# Side-chain requirements of a minibinder against an Oceanospirillales oxidoreductase

The site on this Oceanospirillales oxidoreductase posed a problem of mixed chemistry: a binder had to cover aromatic side chains while accommodating the arginines and aspartates among them, which are costly to bury without partners. All structures and binding outcomes reported here were computed, not measured.

Target sequence: MAKLIDRQQLLSNDPWHFADDEQAVTEYAIVPLKRWLEQRDDLLALAQQGKLGVHFNSDETADQLGEDAALMARISIDFPKFSDGRGYSTARLLRQSFGYQGELQASGDVLIDQLFYMLRCGFDRFALRDDQDIDDALAAFSTFSVSYQSDVNDPRPLFRRRS

Starting binder sequence: MTNIEMYEAVKKYYEENEGKLDKHKRIYIKRSLKDYEELRELIENGEYTEYVLGLKYVIDDMIIFFYYNLVKR

A model of the two together, with the target as the first chain:
Amino acid sequence: MAKLIDRQQLLSNDPWHFADDEQAVTEYAIVPLKRWLEQRDDLLALAQQGKLGVHFNSDETADQLGEDAALMARISIDFPKFSDGRGYSTARLLRQSFGYQGELQASGDVLIDQLFYMLRCGFDRFALRDDQDIDDALAAFSTFSVSYQSDVNDPRPLFRRRS
Amino acid sequence: MTNIEMYEAVKKYYEENEGKLDKHKRIYIKRSLKDYEELRELIENGEYTEYVLGLKYVIDDMIIFFYYNLVKR
Repeated sequence: MAKLIDRQQLLSNDPWHFADDEQAVTEYAIVPLKRWLEQRDDLLALAQQGKLGVHFNSDETADQLGEDAALMARISIDFPKFSDGRGYSTARLLRQSFGYQGELQASGDVLIDQLFYMLRCGFDRFALRDDQDIDDALAAFSTFSVSYQSDVNDPRPLFRRRS
Repeated sequence: MTNIEMYEAVKKYYEENEGKLDKHKRIYIKRSLKDYEELRELIENGEYTEYVLGLKYVIDDMIIFFYYNLVKR
């Protein structure tokens, strides 16, 4: 991960790592969704221990993981371009339709001006592109944090919370 | 109130208040207004790709958010 942040800080002690199809799966591996689907029985013990994550490519959908989302301690979603909106839909469905409560990471082409979109869709981990300033990104989160929360931090739409 | 009416109100708010907004509010509002305009043009031209529809959802949400939390407030 280039520069992994949450809403508050750089996560320099993050234990997670991506494992492609050729790598042995160890604790805190984020595996491709396809590998989870093919090797579910072999990976289940790690998932139940809170030590397995899944990575979604931009063409994979939330329903492919479905109820197994509850088994994942970390889900990573790829943004191959900032203009690709499919990852926003996947995140929203995981949070709202499948009730995912674990860590949700935006990976790939993650820019400062997209962070609020991502926050509103349920992301709480952000693997910033290498050319993005960490301090500027962290400051950007505080712009609306006092009076306005994402759907993830409070799943009710903002106007319903005010009734 | 329709999404287009909320967009127009947010746009007017931004034009009248740009100088009073902090940097990050300007970045987020300006980005959302621009994306709304571009997506609306693409949709009017019949371009309903999964990329466009995914962005449309979050941008519509952002326009509603700005309307109720900056304009209406």

The 73-residue binder laid its second helix across target Asp113, Phe116 and Phe144, while its third ran from target Arg86 past Tyr117 to Arg120. Residues numbered up to 73 below are the binder's, and all higher numbers are the target's. Each candidate was made from, and compared with, the best design so far, called the template.

## The two contact helices

The first candidate, with histidine 24 to leucine, glutamate 50 to glutamine and glycine 54 to leucine, was predicted to bind more loosely. Leu24 could not keep the histidine's hydrogen bonding to target Asp136, and Gln50 left Arg86. Leu54 reached target Ser89 and Leu93, but the binder shifted and its Lys23 lost a salt bridge to Asp136.

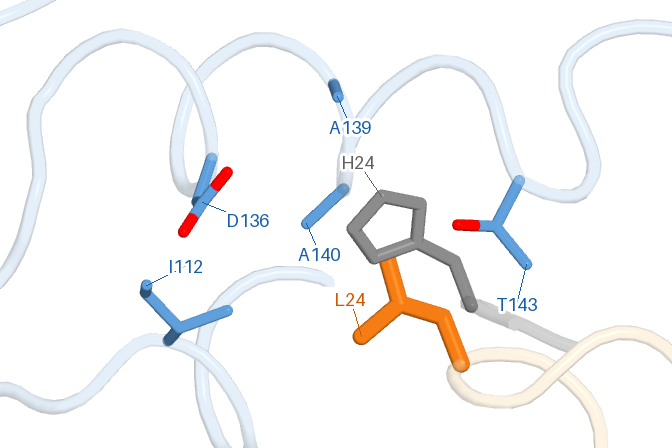
Histidine 24 to leucine near target Asp136, Ala140 and Thr143, with the old side chain gray, the new one orange and target residues blue. Throughout, dashed lines are the polar contacts of just the one model drawn; the text counts only contacts that most of the models share.

With glutamate 50 to leucine, leucine 55 to isoleucine and phenylalanine 65 to leucine, predicted engagement waned sharply. Leu55 had rested against target Tyr88, and Phe65 against Phe116, Arg120 and Phe144. The candidate could not be placed reliably, so disrupted packing was only a possible cause.

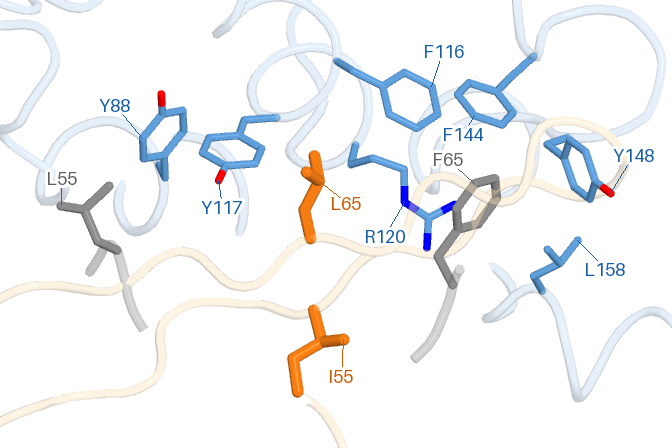
Leucine 55 to isoleucine and phenylalanine 65 to leucine, overlaid on the template's pose near target Tyr88, Phe116 and Phe144.

After tyrosine 28 to phenylalanine, the binder's modelled hold was stronger. The ring still lay against target Asp113, Phe116, Ala140 and Phe144, and binder Tyr51 gained a backbone hydrogen bond with target Gly85. Removing the hydroxyl probably avoided burying a polar group in a largely nonpolar pocket. This candidate became the template.

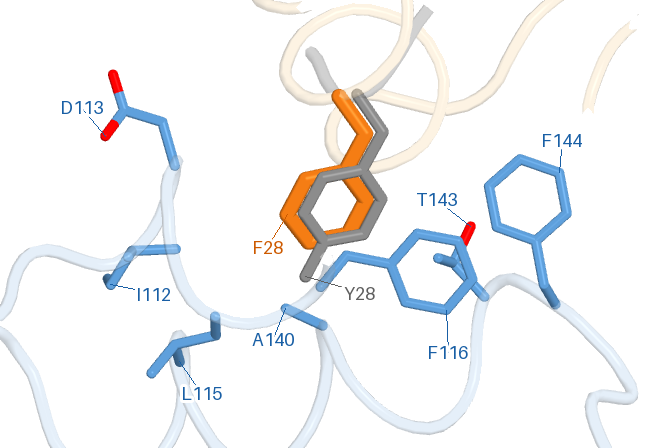
Tyrosine 28 to phenylalanine among target Asp113, Phe116, Ala140 and Phe144.

Changing phenylalanine 66 to histidine loosened predicted binding. The phenyl ring had touched target Phe116 and Phe144, whereas the more polar histidine found no lasting partner. The binder also moved, losing its backbone bond to target Gly85.

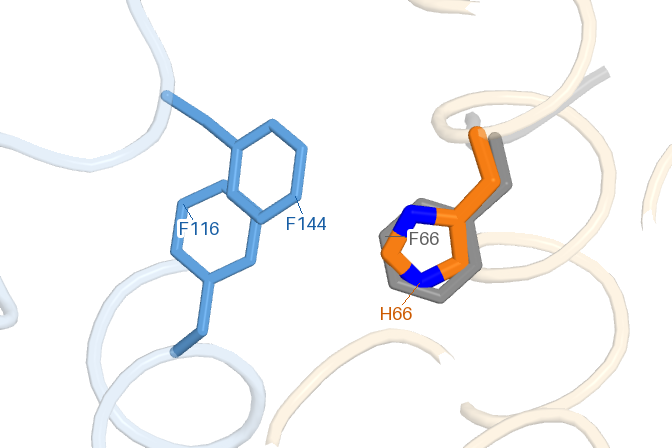
Phenylalanine 66 to histidine beside target Phe116 and Phe144.

## Charged and polar positions around the aromatic patch

For lysine 25 to asparagine, glutamate 50 to lysine and aspartate 61 to phenylalanine, computed engagement fell steeply. Phe61 replaced a salt bridge to target Arg120 with packing, and Asn25 lost most of the lysine's contact with Thr143 and Phe144. Lys50 placed a positive charge beside target Arg86. Any of these could have contributed.

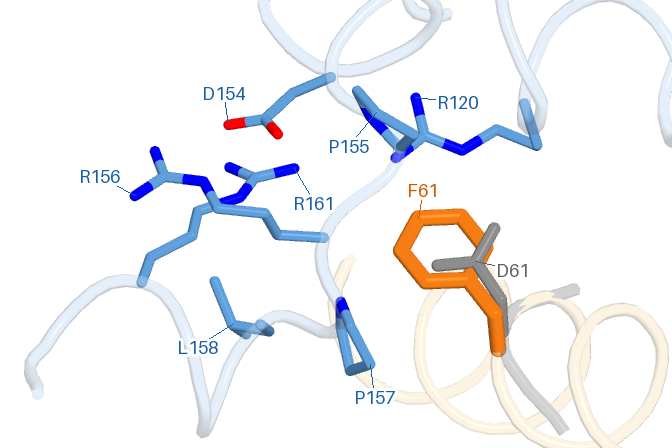
Aspartate 61 to phenylalanine near target Arg120 and Pro157.

With arginine 31 to glycine, glutamate 50 to valine and tyrosine 57 to phenylalanine, the expected hold was far weaker, and no dependable binding arrangement emerged. The edits removed the groups that formed a salt bridge to target Asp113 and a hydrogen bond to Arg92. Glycine may also have destabilized the helix.

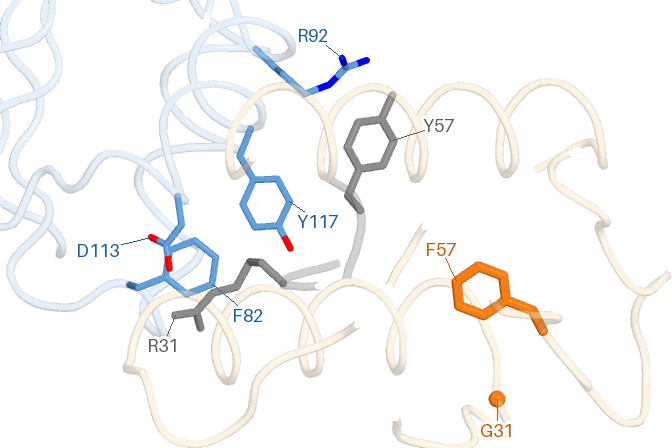
Arginine 31 to glycine and tyrosine 57 to phenylalanine, overlaid on the template's pose near target Arg92, Asp113 and Tyr117.

The candidate carrying leucine 70 to aspartate was predicted to bind much like the template. Leu70 had no consistent partner, while Asp70 hydrogen-bonded to target Tyr148. The cost of stripping water from a carboxylate may have offset that gain, and the edit was not kept.

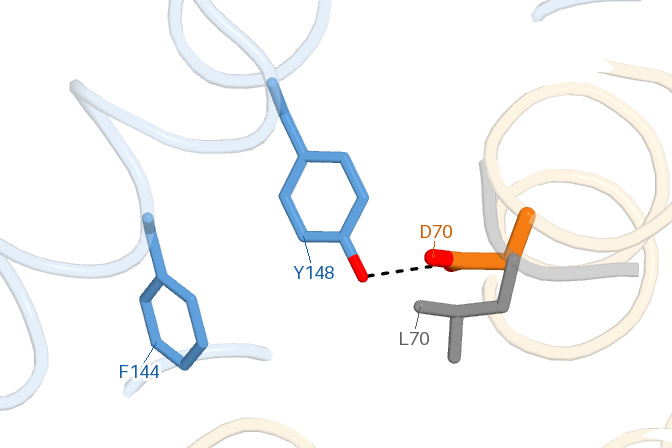
Leucine 70 to aspartate near target Phe144 and Tyr148.

Modelled engagement was essentially unchanged by glutamate 50 to glutamine alone. Either side chain lay against target Arg86, suggesting that the negative charge was dispensable. The backbone bond to target Gly85 disappeared without evident cost, and the template retained glutamate.

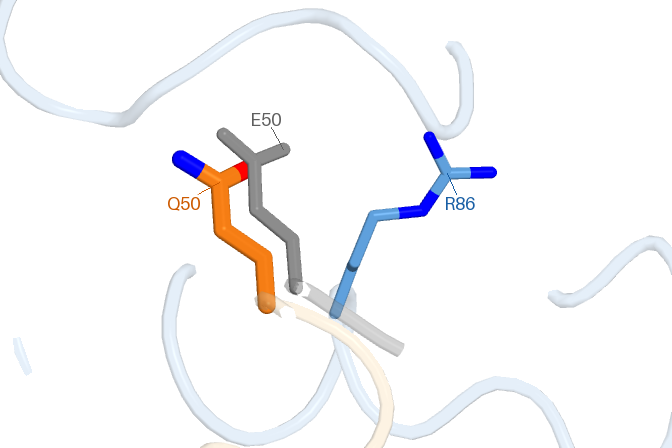
Glutamate 50 to glutamine beside target Arg86.

After lysine 23 to methionine, arginine 31 to glutamate and arginine 73 to glutamate, the predicted hold was much weaker, and the binder's position was uncertain. Lys23 and Arg31 had paired with target Asp136 and Asp113, respectively, while Arg73 had only grazed Arg162. Lost salt bridges and repulsion between Glu31 and Asp113 were plausible causes.

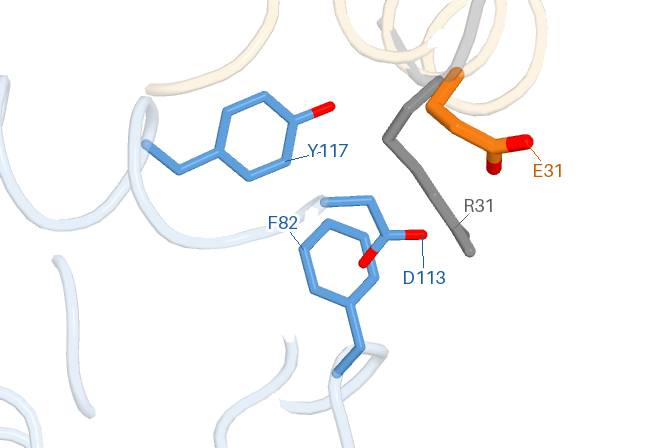
Arginine 31 to glutamate, overlaid on the template's pose near target Asp113 and Tyr117.

## The Gly85 edge and the Phe116 pocket

Valine 58 to methionine gave looser computed binding. Valine had fitted against target Tyr88, Tyr117 and Cys121, but methionine lost Tyr88, and binder Ile59 came away from Tyr117. The longer, flexible chain apparently suited this space less well.

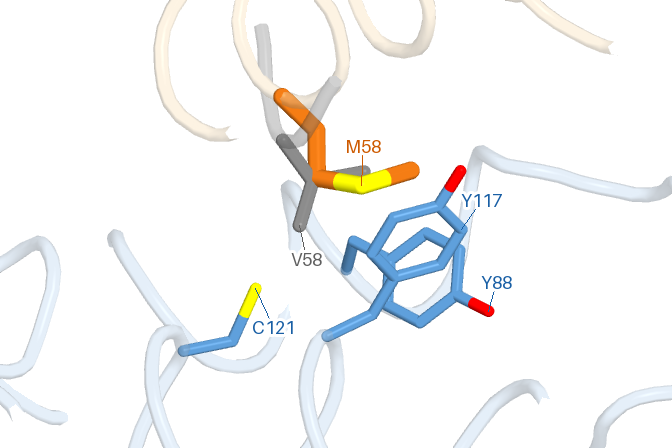
Valine 58 to methionine among target Tyr88, Tyr117 and Cys121.

With tyrosine 51 to alanine, predicted engagement intensified greatly. Alanine preserved the packing against target Asp84 and the backbone hydrogen bond with Gly85, so the contacts did not explain the gain. A small, helix-favoring residue may have made that close approach easier. The edit joined Phe28 in the template.

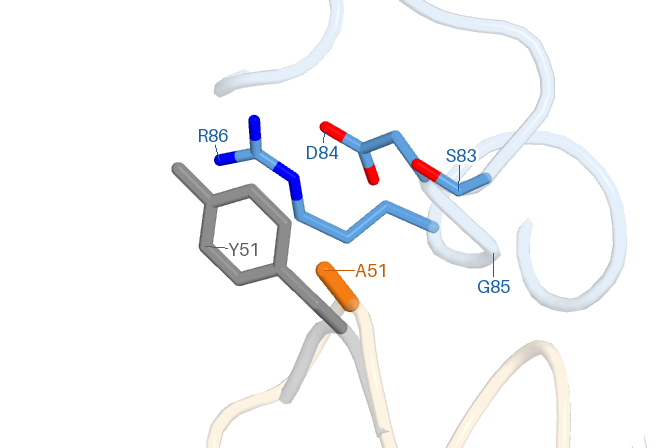
Tyrosine 51 to alanine beside target Asp84, Gly85 and Arg86.

In the phenylalanine 28 to valine candidate, the modelled hold was weaker. Valine still touched target Phe144 but no longer reached Asp113, Phe116 or Ala140, which suggested an underfilled pocket.

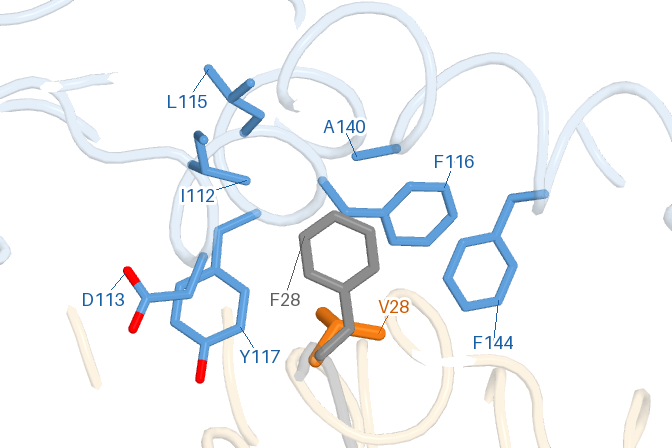
Phenylalanine 28 to valine near target Phe116, Ala140 and Phe144.

Tyrosine 57 to glutamate left predicted binding about level with the template. The ring had leaned on target Arg92, whereas glutamate only brushed it and formed no salt bridge despite its opposite charge. The ring therefore seemed inessential, although the edit was not adopted.

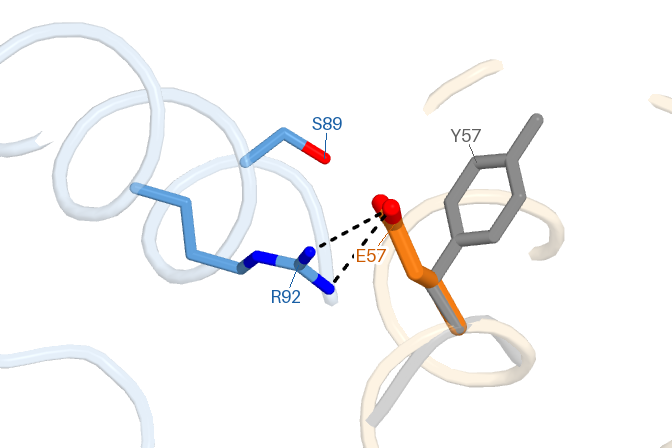
Tyrosine 57 to glutamate near target Ser89 and Arg92.

Following aspartate 35 to phenylalanine, computed engagement waned. A hydrogen bond to target Tyr117 gave way to packing against Phe82 and Tyr117, while binder Leu55 lost Tyr117 and Val58 lost Cys121. The added nonpolar surface apparently did not repay these losses.

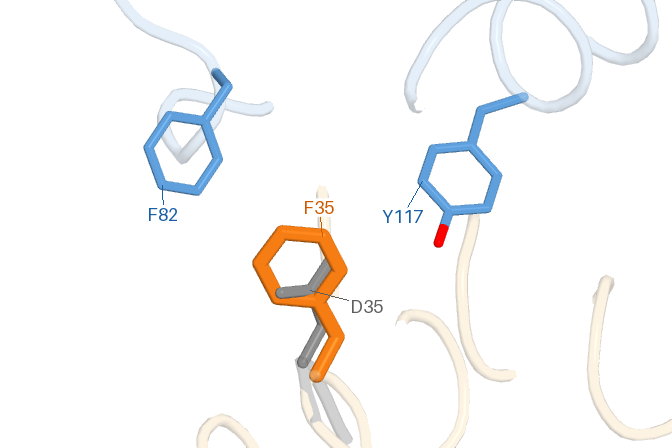
Aspartate 35 to phenylalanine beside target Phe82 and Tyr117.

On reverting phenylalanine 28 to tyrosine, the expected hold was far weaker, with no trustworthy placement of the binder. The direction agreed with a penalty for burying a hydroxyl near target Phe116 and Phe144. The severity was unexplained, since the starting design had accommodated this tyrosine.

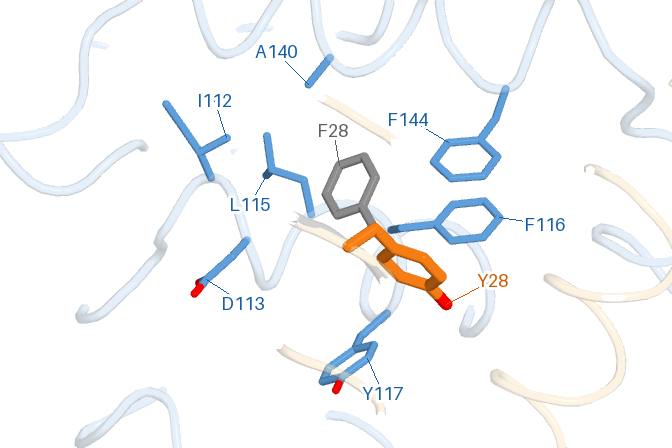
Phenylalanine 28 to tyrosine, overlaid on the template's pose near target Asp113, Phe116 and Phe144.

The alanine 51 to histidine candidate was predicted to bind more loosely. Histidine kept alanine's contacts and added packing and a hydrogen bond with target Arg86, although binder Asp22 lost its bond to Thr143. Together with the tyrosine result, this suggested that small size mattered more here than extra contacts.

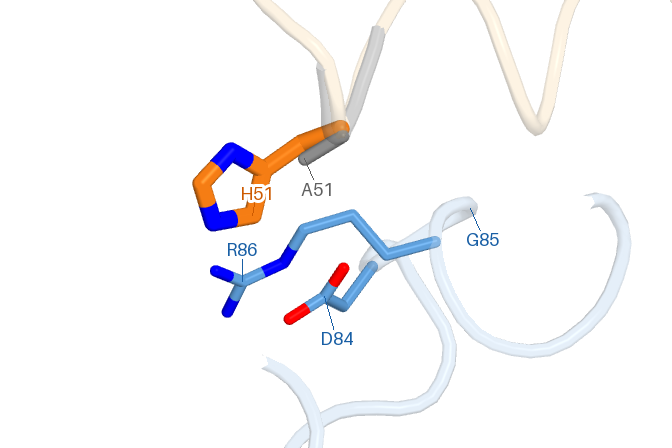
Alanine 51 to histidine beside target Asp84, Gly85 and Arg86.

## The surface around Tyr117 and Arg120

With phenylalanine 28 to glutamine, arginine 31 to lysine and aspartate 61 to glutamate, modelled engagement declined. Gln28 retained only target Phe116 and Phe144, and binder His24 stopped hydrogen-bonding to Asp136. Lys31 and Glu61 conserved charge yet lost the salt bridges to target Asp113 and Arg120, implying that geometry also mattered.

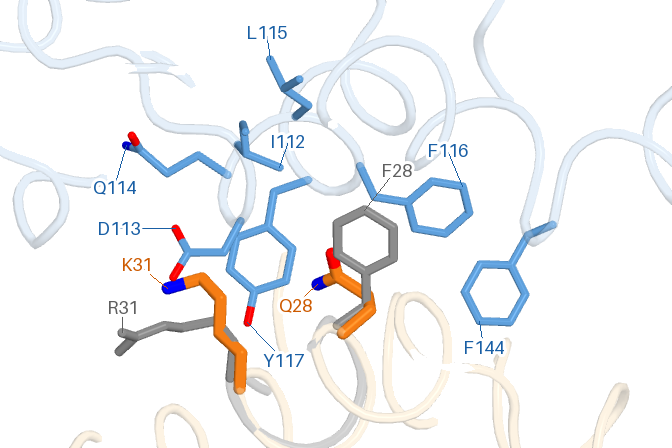
Phenylalanine 28 to glutamine and arginine 31 to lysine near target Asp113, Phe116, Tyr117 and Phe144.

After arginine 31 to threonine, glycine 54 to isoleucine and valine 58 to alanine, the predicted hold was much weaker, and no reliable complex was obtained. Threonine could not form the salt bridge to target Asp113, isoleucine may have crowded Gly85 and Ser89, and alanine offered less surface to Tyr117. Their effects could not be separated.

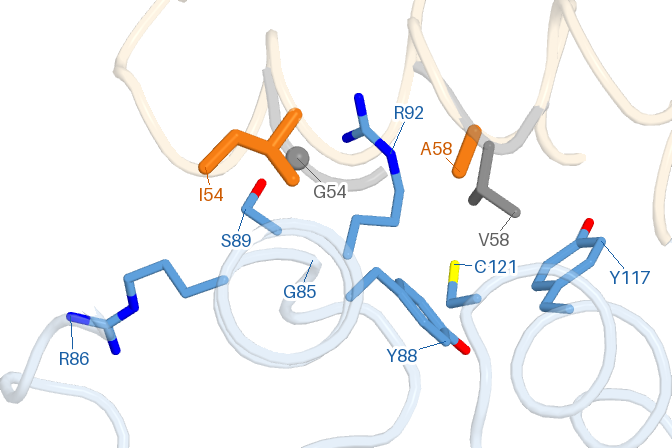
Valine 58 to alanine and glycine 54 to isoleucine, overlaid on the template's pose near target Gly85, Tyr88, Ser89 and Tyr117.

The candidate combining tyrosine 57 to methionine, methionine 62 to alanine and phenylalanine 65 to tyrosine was predicted to bind more tightly. Met57 kept target Arg92 and added Tyr88 and Leu158, while Ala62 kept Phe116 and Tyr117 but released Arg120. Tyr65 stayed on Phe116 and exchanged Arg120 and Phe144 for Tyr148. The binder shifted, perhaps into a better overall fit. No single edit could be credited, and all were carried forward.

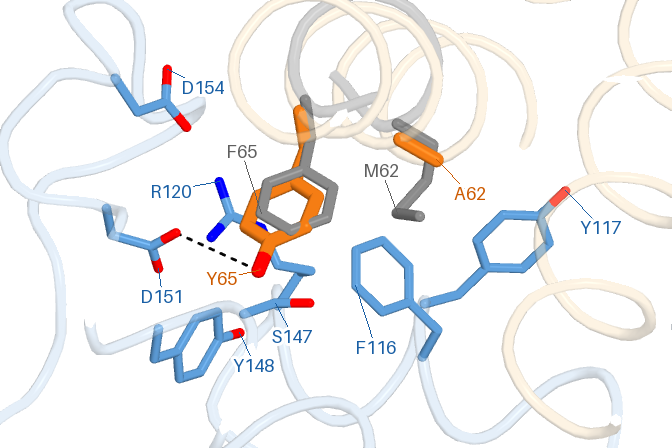
Phenylalanine 65 to tyrosine and methionine 62 to alanine near target Phe116, Tyr117, Arg120 and Tyr148.

## The whole interface

That last candidate was the best overall, with far stronger predicted binding than the start. It differed from the starting binder at Phe28, Ala51, Met57, Ala62 and Tyr65.

Final binder sequence: MTNIEMYEAVKKYYEENEGKLDKHKRIFIKRSLKDYEELRELIENGEYTEAVLGLKMVIDDAIIYFYYNLVKR

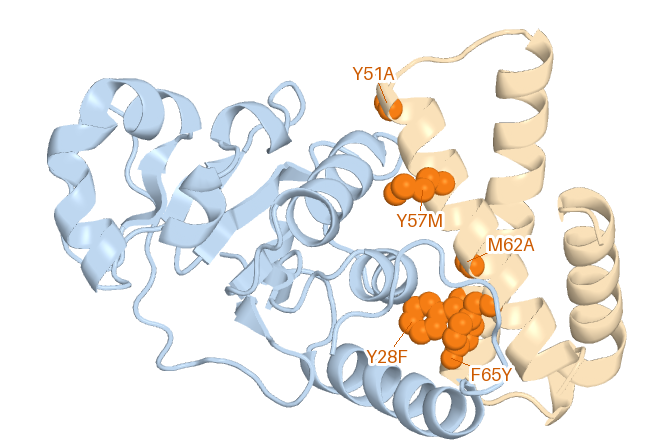
The final complex, with the target pale blue, the binder pale orange and side chains that differ from the start as orange spheres.

The predictions favored phenylalanine at binder position 28, filling the pocket at target Phe116 and Phe144, and alanine at 51, where the backbone met Gly85. They also preferred compact Val58 against target Tyr88 and Tyr117, nonpolar Phe66 on Phe116, and Asp35 as a hydrogen-bond partner for Tyr117. Met57, Ala62 and Tyr65 were favored as a set.

Combined edits gave less direct support for keeping binder Arg31 opposite target Asp113, Asp61 opposite Arg120, and Lys23 and His24 beside Asp136. Positions 50, 57 and 70 each tolerated a polar replacement. The predictions argued against a smaller or more polar residue at 28, rings at 35 or 51, a longer chain at 58 and, less certainly, bulk at 54 or loss of the salt bridges.